Substitutions in a nanobody against glutaredoxin

The target is a glutaredoxin from Thermodesulfobacteriota, a member of a family of small thiol redox proteins. The binder is a nanobody, numbered sequentially along its chain, as is the target.

Target sequence: MALEIRIYTLSTCSHCKAAKEFLNECGASYDCIELDLLAGEERVDRLNEVIRYNPSISFPTILVGDEVIVGFQEQRLREVLEL

Starting binder: QVQLVESGGGLVQAGGSLRLSCAASGNIYLIINMGWYRQTPGSQRELVATIDNKFNNFAGNTNYVDSVKGRFTISGDNAKNTVYLQMSSLKPEDTAVYYCNLRKRSYRTGEPYDYWGQGTQVTVSS

In silico complex, binder last:
């Protein structure tokens, strides 16, 4: 079973949109967490997850299993996803 | 593919020290751990030490076979994709071929699998 993909995004982020489009074109299943649409404790909790993986707190932040990809790095993502 | 290049082996007097290095290159993503194994003629390859990789960082848990605890230290350099085995207080019983191992996951199946280096000879004279 393929490893899980999670992407942390902001709704206004063009690189985040590009990353999601890439994943969709690849037919990858992913869980998207759009931080600026969250509120309260949930937003805080998810931001703390991002800080743990990517202390610079930049978007998108992409997880493939335990592999962290900061920003939309298409060639690195292709290599990780074995494309 | 993954390439593993070992270095640092050789001949040393009992009580001496050596530092083994293993540089990884190629598709070195989704790494579970790296480590060192050793083998003498006629025996099975034995775990010596491992270091976990989590969130692109060789700062996770370490594990050692009992016979080297307190004498050997495994560490990693994330920038160089390299792990080291610092061997101190070496004994003739440590004489073996030392192999670097990299264990990673397949993205498509989630199954772990291994890559091995060519091996480097360590000989400890009495």
């Amino acid at each position: 079973m393929a490893l899980e993909i999670r992407i942390y995004t902001l709704s206004t982020c063009s690189h985040c949109k590009a990353a999601k489009e890439f994943l969709n074109e690849c037919g990858a299943s992913y869980d998207c967490i759009e931080l600026d649409l969250l509120a309260g404790e949930e937003r805080v909790d998810r931001l703390n997850e991002v800080i743990r993986y990517n202390p610079s707190i930049s978007f998108p932040t992409i997880l493939v299993g335990d592999e962290v990809i900061v920003g939309f790095q298409e060639q690195r993502l292709r290599e990780v996803l074995e494309l | 593919q993954v390439q593993l290049v070992e270095s640092g082996g050789g001949l040393v007097q009992a009580g001496g020290s050596l530092r083994l290095s293993c540089a990884a290159s190629g598709n070195i993503y989704l790494i579970i751990n790296m480590g060192w194994y050793r083998q003498t003629p006629g025996s099975q390859r034995e775990l010596v030490a491992t270091i976990d990789n989590k969130f692109n960082n060789f700062a996770g848990n370490t594990n050692y076979v009992d016979s080297v605890k307190g004498r050997f230290t495994i560490s990693g350099d994330n920038a160089k994709n390299t792990v080291y085995l610092q061997m101190s207080s070496l004994k003739p019983e440590d004489t073996a071929v030392y192999y670097c191992n990299l264990r990673k996951r397949s993205y498509r199946t989630g199954e772990p699998y291994d890559y091995w280096g060519q091996g480097t000879q360590v000989t400890v004279s009495s």

The site on the target combines hydrophobic residues (L3, I5, V64, V68, V80, L81) with acidic ones (D66, E67, E79, E82) and extends to the N-terminus and to helix residues R52, Y53 and R76. The binder meets it with CDR1 (around position 29), CDR2 (around 55) and CDR3 (around 107). All structures and binding effects here are predictions, not measurements. Each trial makes substitutions in the incumbent, the best binder so far.

Trial 1. In the computational screen, L30F + S106R + Y107F is predicted to weaken binding greatly. In the incumbent, binder L30 rests on target L3, V64, E67 and V80, while binder Y107 lies against target A2, L3, I5, V64, L81 and E82. Binder S106 is peripheral. The variant has no reliable pose, so its contacts are unknown, though a larger ring at 30 might crowd this patch.

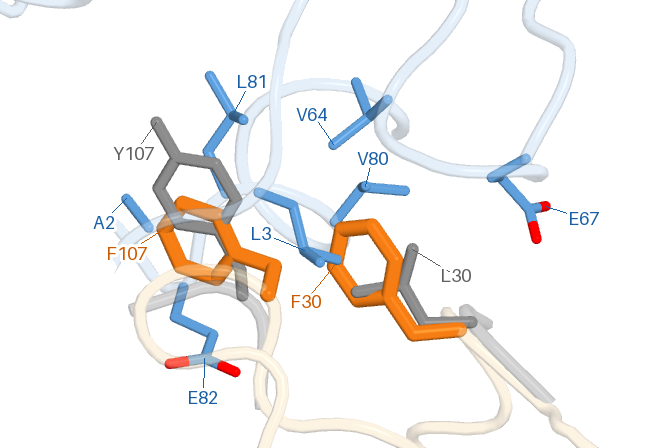
Y107F and L30F overlaid on the incumbent's pose near target L3, V64 and V80, with old side chains gray, new ones orange and target residues blue. Throughout, dashed lines are the polar contacts of just the one model drawn; the text counts only contacts that most of the models share.

Trial 2. With K54R + N56I + G110N, predicted binding goes down. Binder N56 hydrogen-bonds to the backbone of target V68, which isoleucine's side chain cannot do, and I56 leans on target D66 instead. Binder N110 touches target L3 but loses glycine's backbone bond to target M1, as does neighboring T109. Binder R54 finds no lasting partner and F55 leaves target Y53. The lost hydrogen bonds plausibly outweigh the new packing.

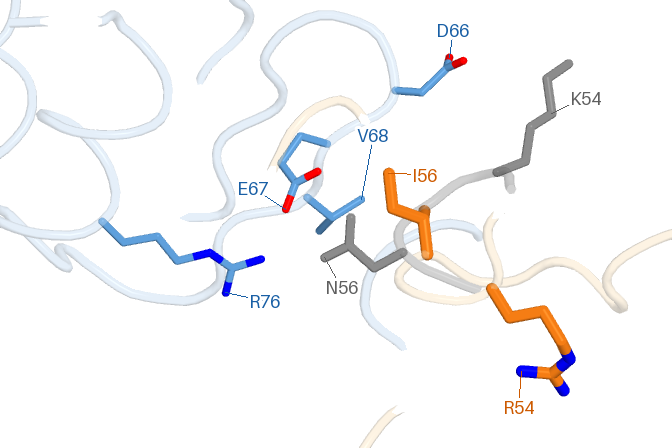
N56I and K54R with target D66, E67 and V68.

Trial 3. The binder bearing K54R + Y113K is predicted to perform about like the incumbent, which stays. Binder position 54 keeps its positive charge and only grazes target D66, and position 113 makes no consistent contact with either side chain.

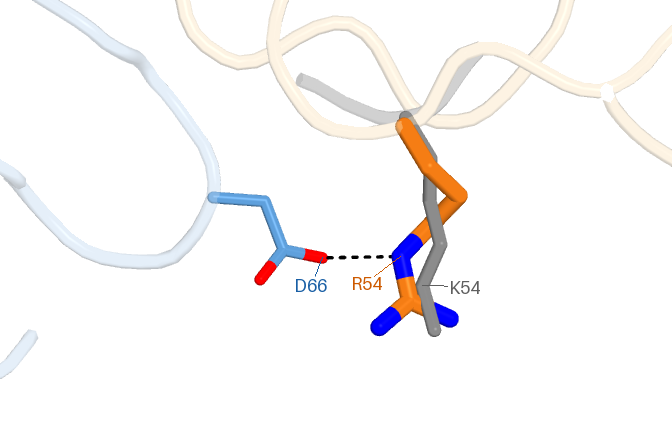
K54R with target D66.

Trial 4. The F55I + N56D variant's predicted affinity decreases sharply, and its placement is uncertain. Binder F55 normally spreads over target R52, Y53, D66 and V68, with a backbone bond to D66. Isoleucine offers less surface, while aspartate at 56 lacks the amide hydrogen donor and brings negative charge toward an acidic strand. Either could hurt.

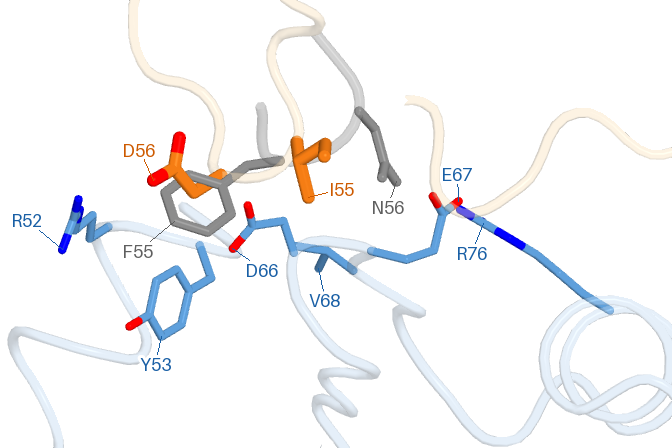
F55I and N56D overlaid on the incumbent's pose near target Y53, D66 and V68.

Trial 5. Y29R + S106D + G110S is predicted to weaken binding severely, leaving no dependable pose. Binder Y29 lies against target E67, R76, E79 and V80 and hydrogen-bonds to E79. Arginine might suit the glutamates, but it gives up the ring and could repel R76. Binder D106 could likewise repel target E82.

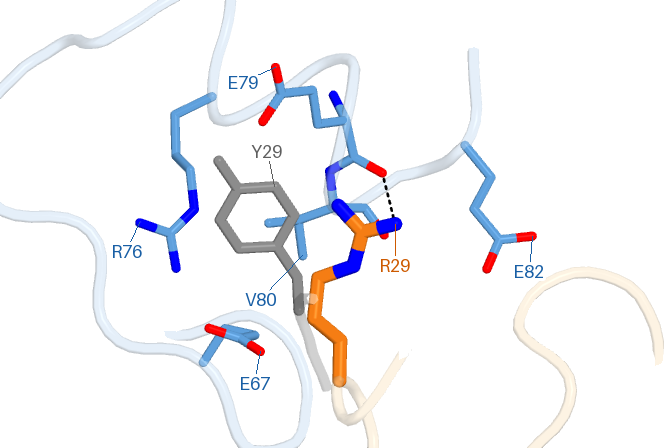
Y29R with target E67, R76, E79 and V80.

Trial 6. If you make F55Y + Y107F, modelled binding drops steeply. The substitutions only add a hydroxyl to one binder ring and remove one from another, yet no convincing complex forms. The incumbent's hydrogen bonds at both positions use the backbone, so they do not explain the loss.

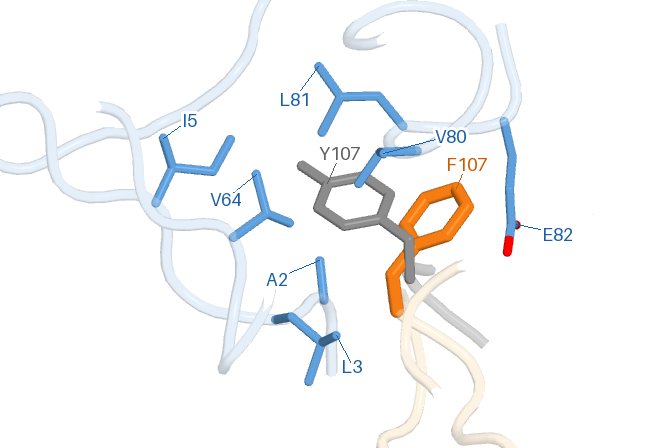
Y107F overlaid on the incumbent's pose near target L3, I5, V64 and L81.

Trial 7. The binder bearing N56S + G110L is predicted to fall far behind the incumbent and has no settled pose. Serine may be too short to reach the backbone of target V68. Leucine may restrict the turn that lets binder G110 bond to target M1.

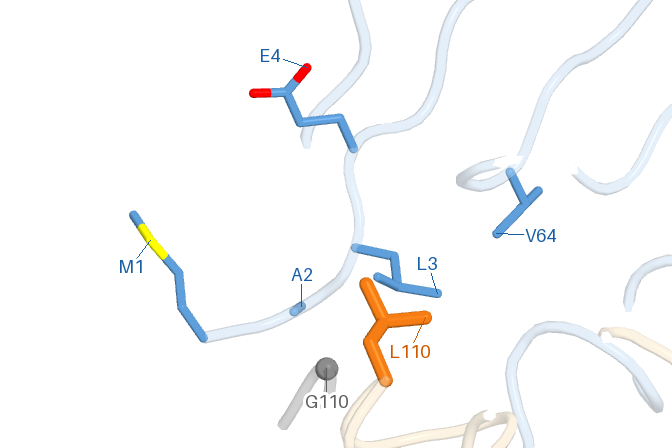
G110L overlaid on the incumbent's pose near target M1, A2 and L3.

Trial 8. The N56L + R105K + S106F variant's computed affinity decreases greatly. Binder K105 keeps arginine's contact with target L3, and F106 settles against target E82. However, L56 loses its hold on the target, and binder F55 comes away from target Y53, D66 and V68. The damage centers on CDR2, suggesting that the hydrogen bond from N56 helps seat the neighboring ring.

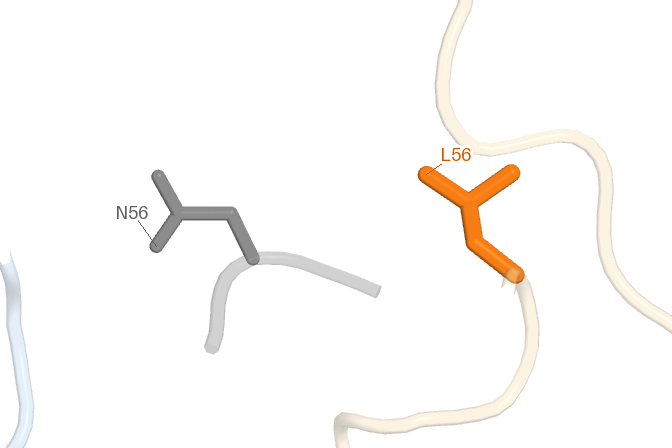
N56L, with the old binder overlaid on the new pose.

Trial 9. In the screen, F55N + Y107I is predicted to weaken binding greatly, and the pose is unresolved. Two broadly packed binder rings go at once. Asparagine is small and polar for the surface at target Y53 and V68, and branched isoleucine probably cannot cover the span from target L3 to L81.

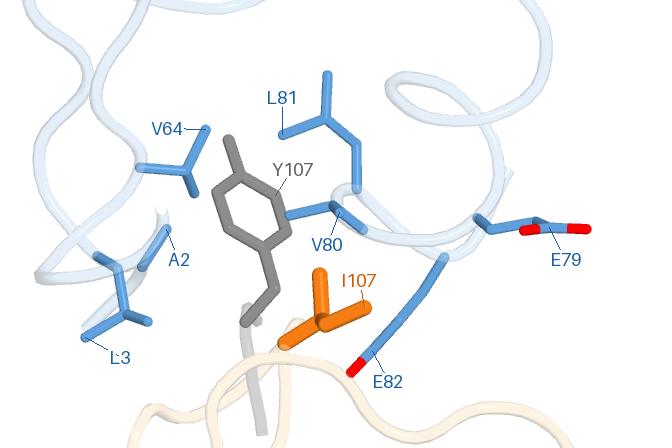
Y107I overlaid on the incumbent's pose near target L3, V64 and L81.

Trial 10. With Y29N + F55N, expected binding goes far down and no trustworthy pose emerges. Asparagine can form hydrogen bonds, but it probably replaces little of the ring packing against target R76 and V80 on one side, or Y53 and V68 on the other.

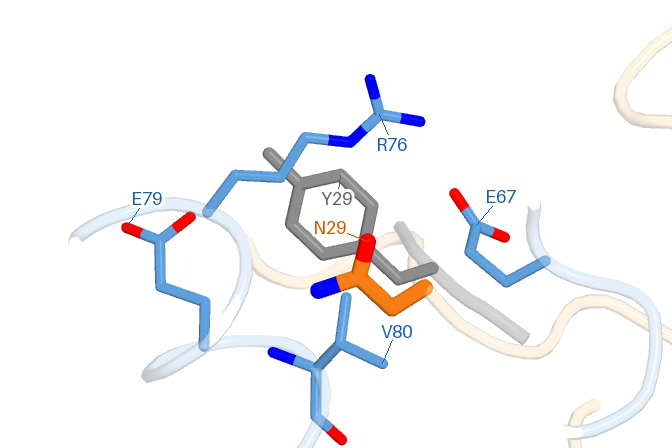
Y29N overlaid on the incumbent's pose near target E67, R76, E79 and V80.

Trial 11. The binder bearing R108F + G110N is predicted to underperform the incumbent badly and cannot be placed reliably. Binder R108 forms a salt bridge with target E82 and hydrogen-bonds to that residue's backbone. A phenylalanine side chain can do neither, although G110N, also present in trial 2, may share the cost.

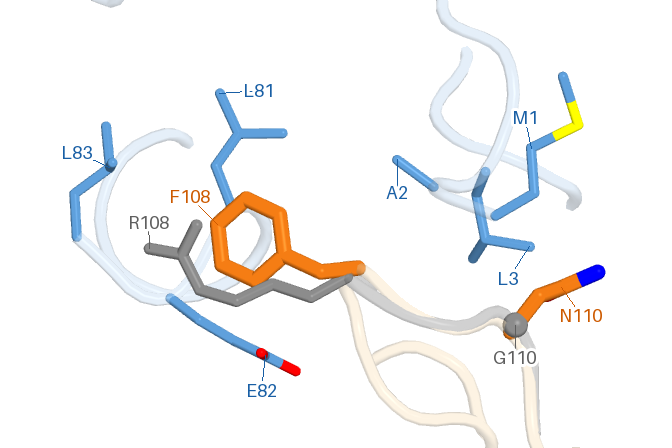
R108F and G110N overlaid on the incumbent's pose near target M1, A2 and E82.

Trial 12. The Y107K + T109M + G110L variant's predicted affinity decreases steeply, again without a clear pose. Lysine would bring charge into the largely hydrophobic seat of binder Y107. The other substitutions alter the stretch whose backbone pairs with target M1, so the causes cannot be separated.

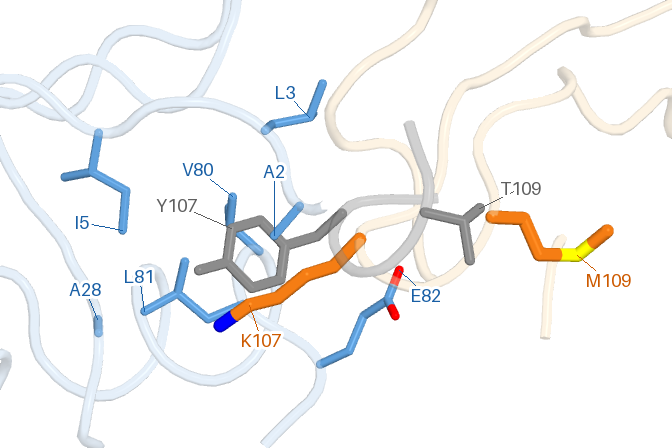
Y107K and T109M overlaid on the incumbent's pose near target A2, L3, I5 and L81.

Trial 13. Y29F + F55W + Y107F is predicted to weaken binding greatly, with no firm placement. All these binder positions stay aromatic, so rings alone appear insufficient. F29 cannot hydrogen-bond to target E79 through its side chain, and W55 may be too bulky. Y107F recurs from trials 1 and 6, always with other substitutions.

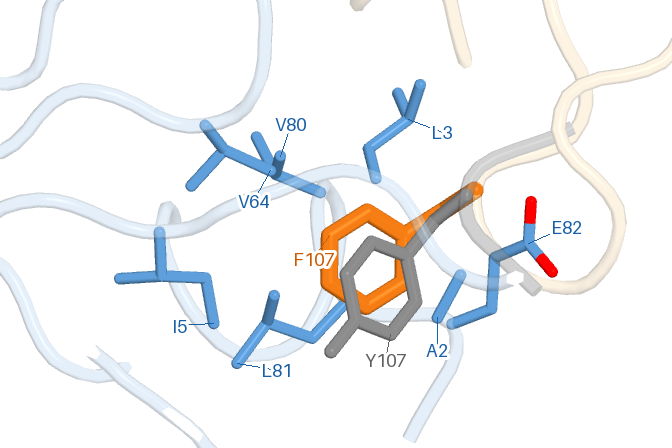
Y107F overlaid on the incumbent's pose near target L3, I5, V80 and L81.

Trial 14. If you make S106N + Y107M, modelled binding goes down sharply and the complex is poorly defined. Binder S106 only brushes target L3 and E82, which makes Y107M the likelier cause. Flexible methionine may fill the hydrophobic patch less well than a tyrosine ring.

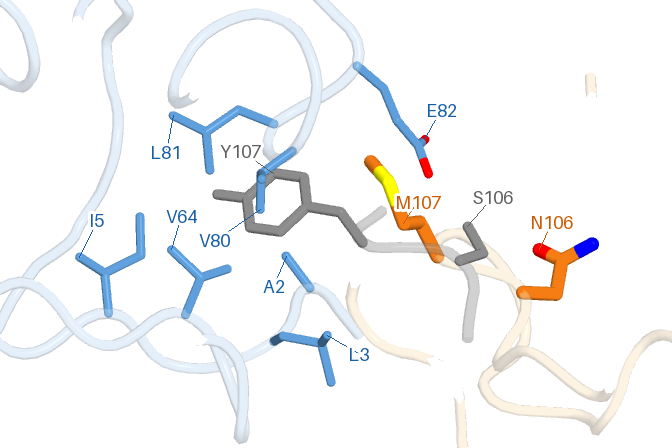
Y107M and S106N overlaid on the incumbent's pose near target L3, V64 and E82.

Trial 15. The binder bearing Y29H + D52E + Y113K is predicted to outperform the incumbent and replaces it, with all three substitutions carried forward. Binder H29 keeps tyrosine's packing on target E67, R76, E79 and V80 and its hydrogen bond to E79, and adds one to E67. Imidazole, with two ring nitrogens, seems well suited to bridging the glutamates. Binder E52 and K113 make no lasting target contact, so histidine is the likeliest contributor, though it is not tested alone.

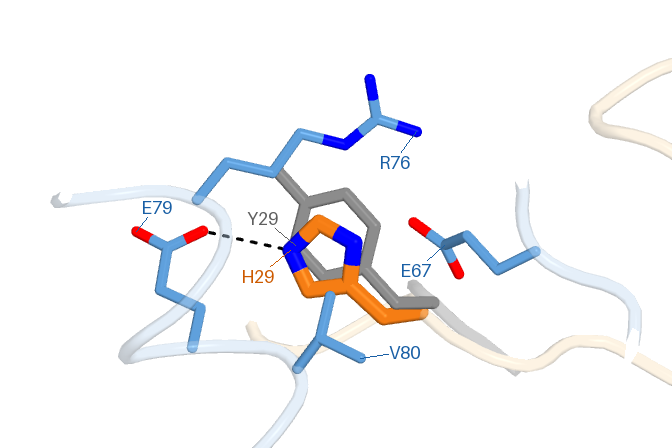
Y29H with target E67, R76, E79 and V80.

Trial 16. The L30N + F55Y + Y107P variant's predicted affinity decreases greatly, and its pose is unreliable. Asparagine puts a polar group where binder L30 meets target L3, V64 and V80. Proline at 107 removes both the aromatic ring and the backbone NH, probably disrupting the pairing with the target's main chain.

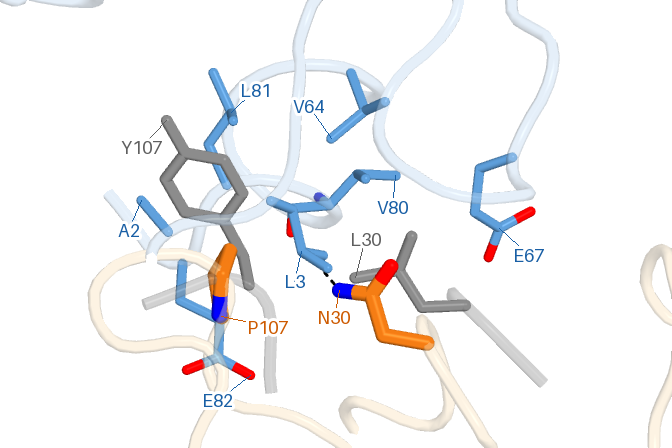
Y107P and L30N with target L3, V64, V80 and L81.

Trial 17. In the screen, F55Y + N56Y + T109L is predicted to weaken binding severely. Binder Y55 disengages from target Y53, D66 and V68, and Y56 touches V68 without the former hydrogen bond. Binder L109 keeps its backbone bond to target M1, while Y107 loses its packing on target E82. As in trial 8, the disruption lies mainly in CDR2.

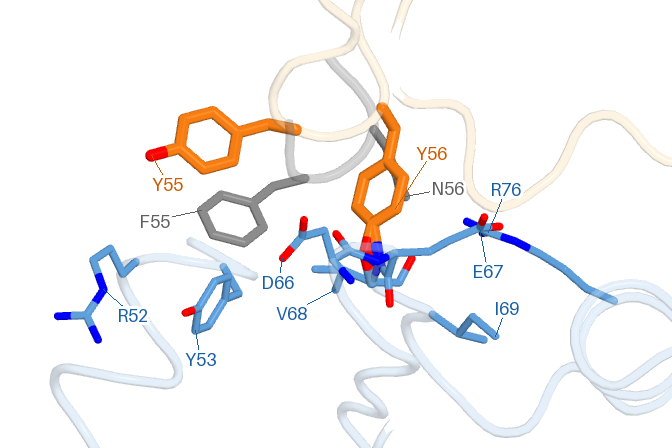
N56Y and F55Y with target Y53, D66 and V68.

Trial 18. With N53R + K54R, predicted binding goes up, and both substitutions pass into the new incumbent. The contacts do not explain the gain: binder R53 has no stable partner, and binder R54 sits near the like charge of target R52. Extra positive charge may suit the acidic site, or the loop may be better shaped. K54R brought no gain in trial 3, which hints at a role for N53R or the changed background.

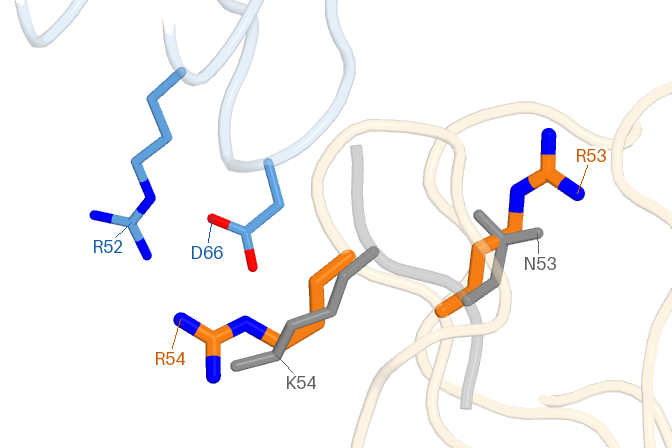
K54R and N53R with target R52 and D66.

Trial 19. The binder bearing H29M + F55V + N56I is predicted to trail the incumbent by a wide margin. Binder M29 keeps the old packing and reaches target I69, but loses the hydrogen bonds to E67 and E79. Binder V55 retains only target V68, giving up Y53, L63 and D66. Binder I56 trades its bond to V68 for packing on Y53, and L30 leaves target V64. Added hydrophobic contact apparently cannot repay these losses.

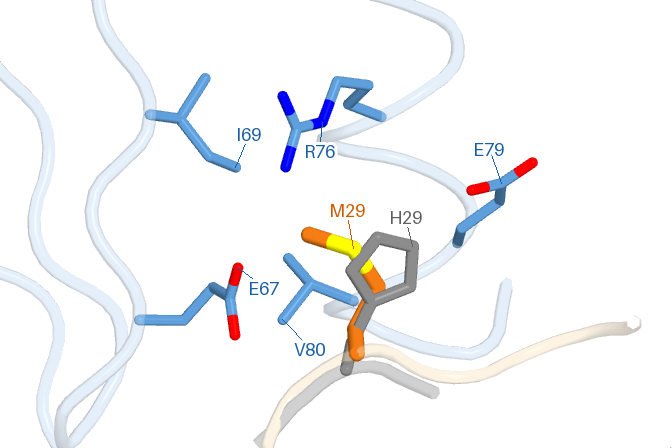
H29M with target E67, I69, E79 and V80.

The best design overall comes from trial 18 and carries Y29H + D52E + N53R + K54R + Y113K. It is predicted to bind better than the starting binder, with a confidently modelled interface.

Final binder: QVQLVESGGGLVQAGGSLRLSCAASGNIHLIINMGWYRQTPGSQRELVATIERRFNNFAGNTNYVDSVKGRFTISGDNAKNTVYLQMSSLKPEDTAVYYCNLRKRSYRTGEPKDYWGQGTQVTVSS

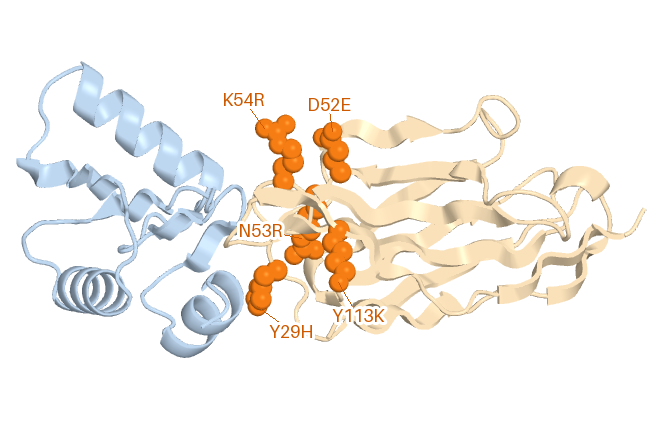
The final complex, with the target pale blue, the binder pale orange and side chains that differ from the start as orange spheres.

The predictions favor a binder that covers this target's hydrophobic patches while satisfying the polar groups around them. In CDR1, they favor histidine at 29, bonding to target E67 and E79, and leucine at 30 against target L3, V64 and V80. In CDR2, they favor phenylalanine at 55 over target Y53, L63 and V68, with asparagine at 56 bonding to the V68 backbone. In CDR3, they favor tyrosine at 107 across target L3, I5, V64 and L81, arginine at 108 paired with target E82, and glycine at 110 beside target M1.

Since every trial combines substitutions, these preferences are inferences. The predictions argue against replacing binder F55 or Y107, even with similar rings, against exchanging the hydrogen bonds at 29 and 56 for hydrophobic bulk, and against adding a side chain at 110. Binder positions 52 to 54 and 113, which make little direct contact, appear to leave the most room for change.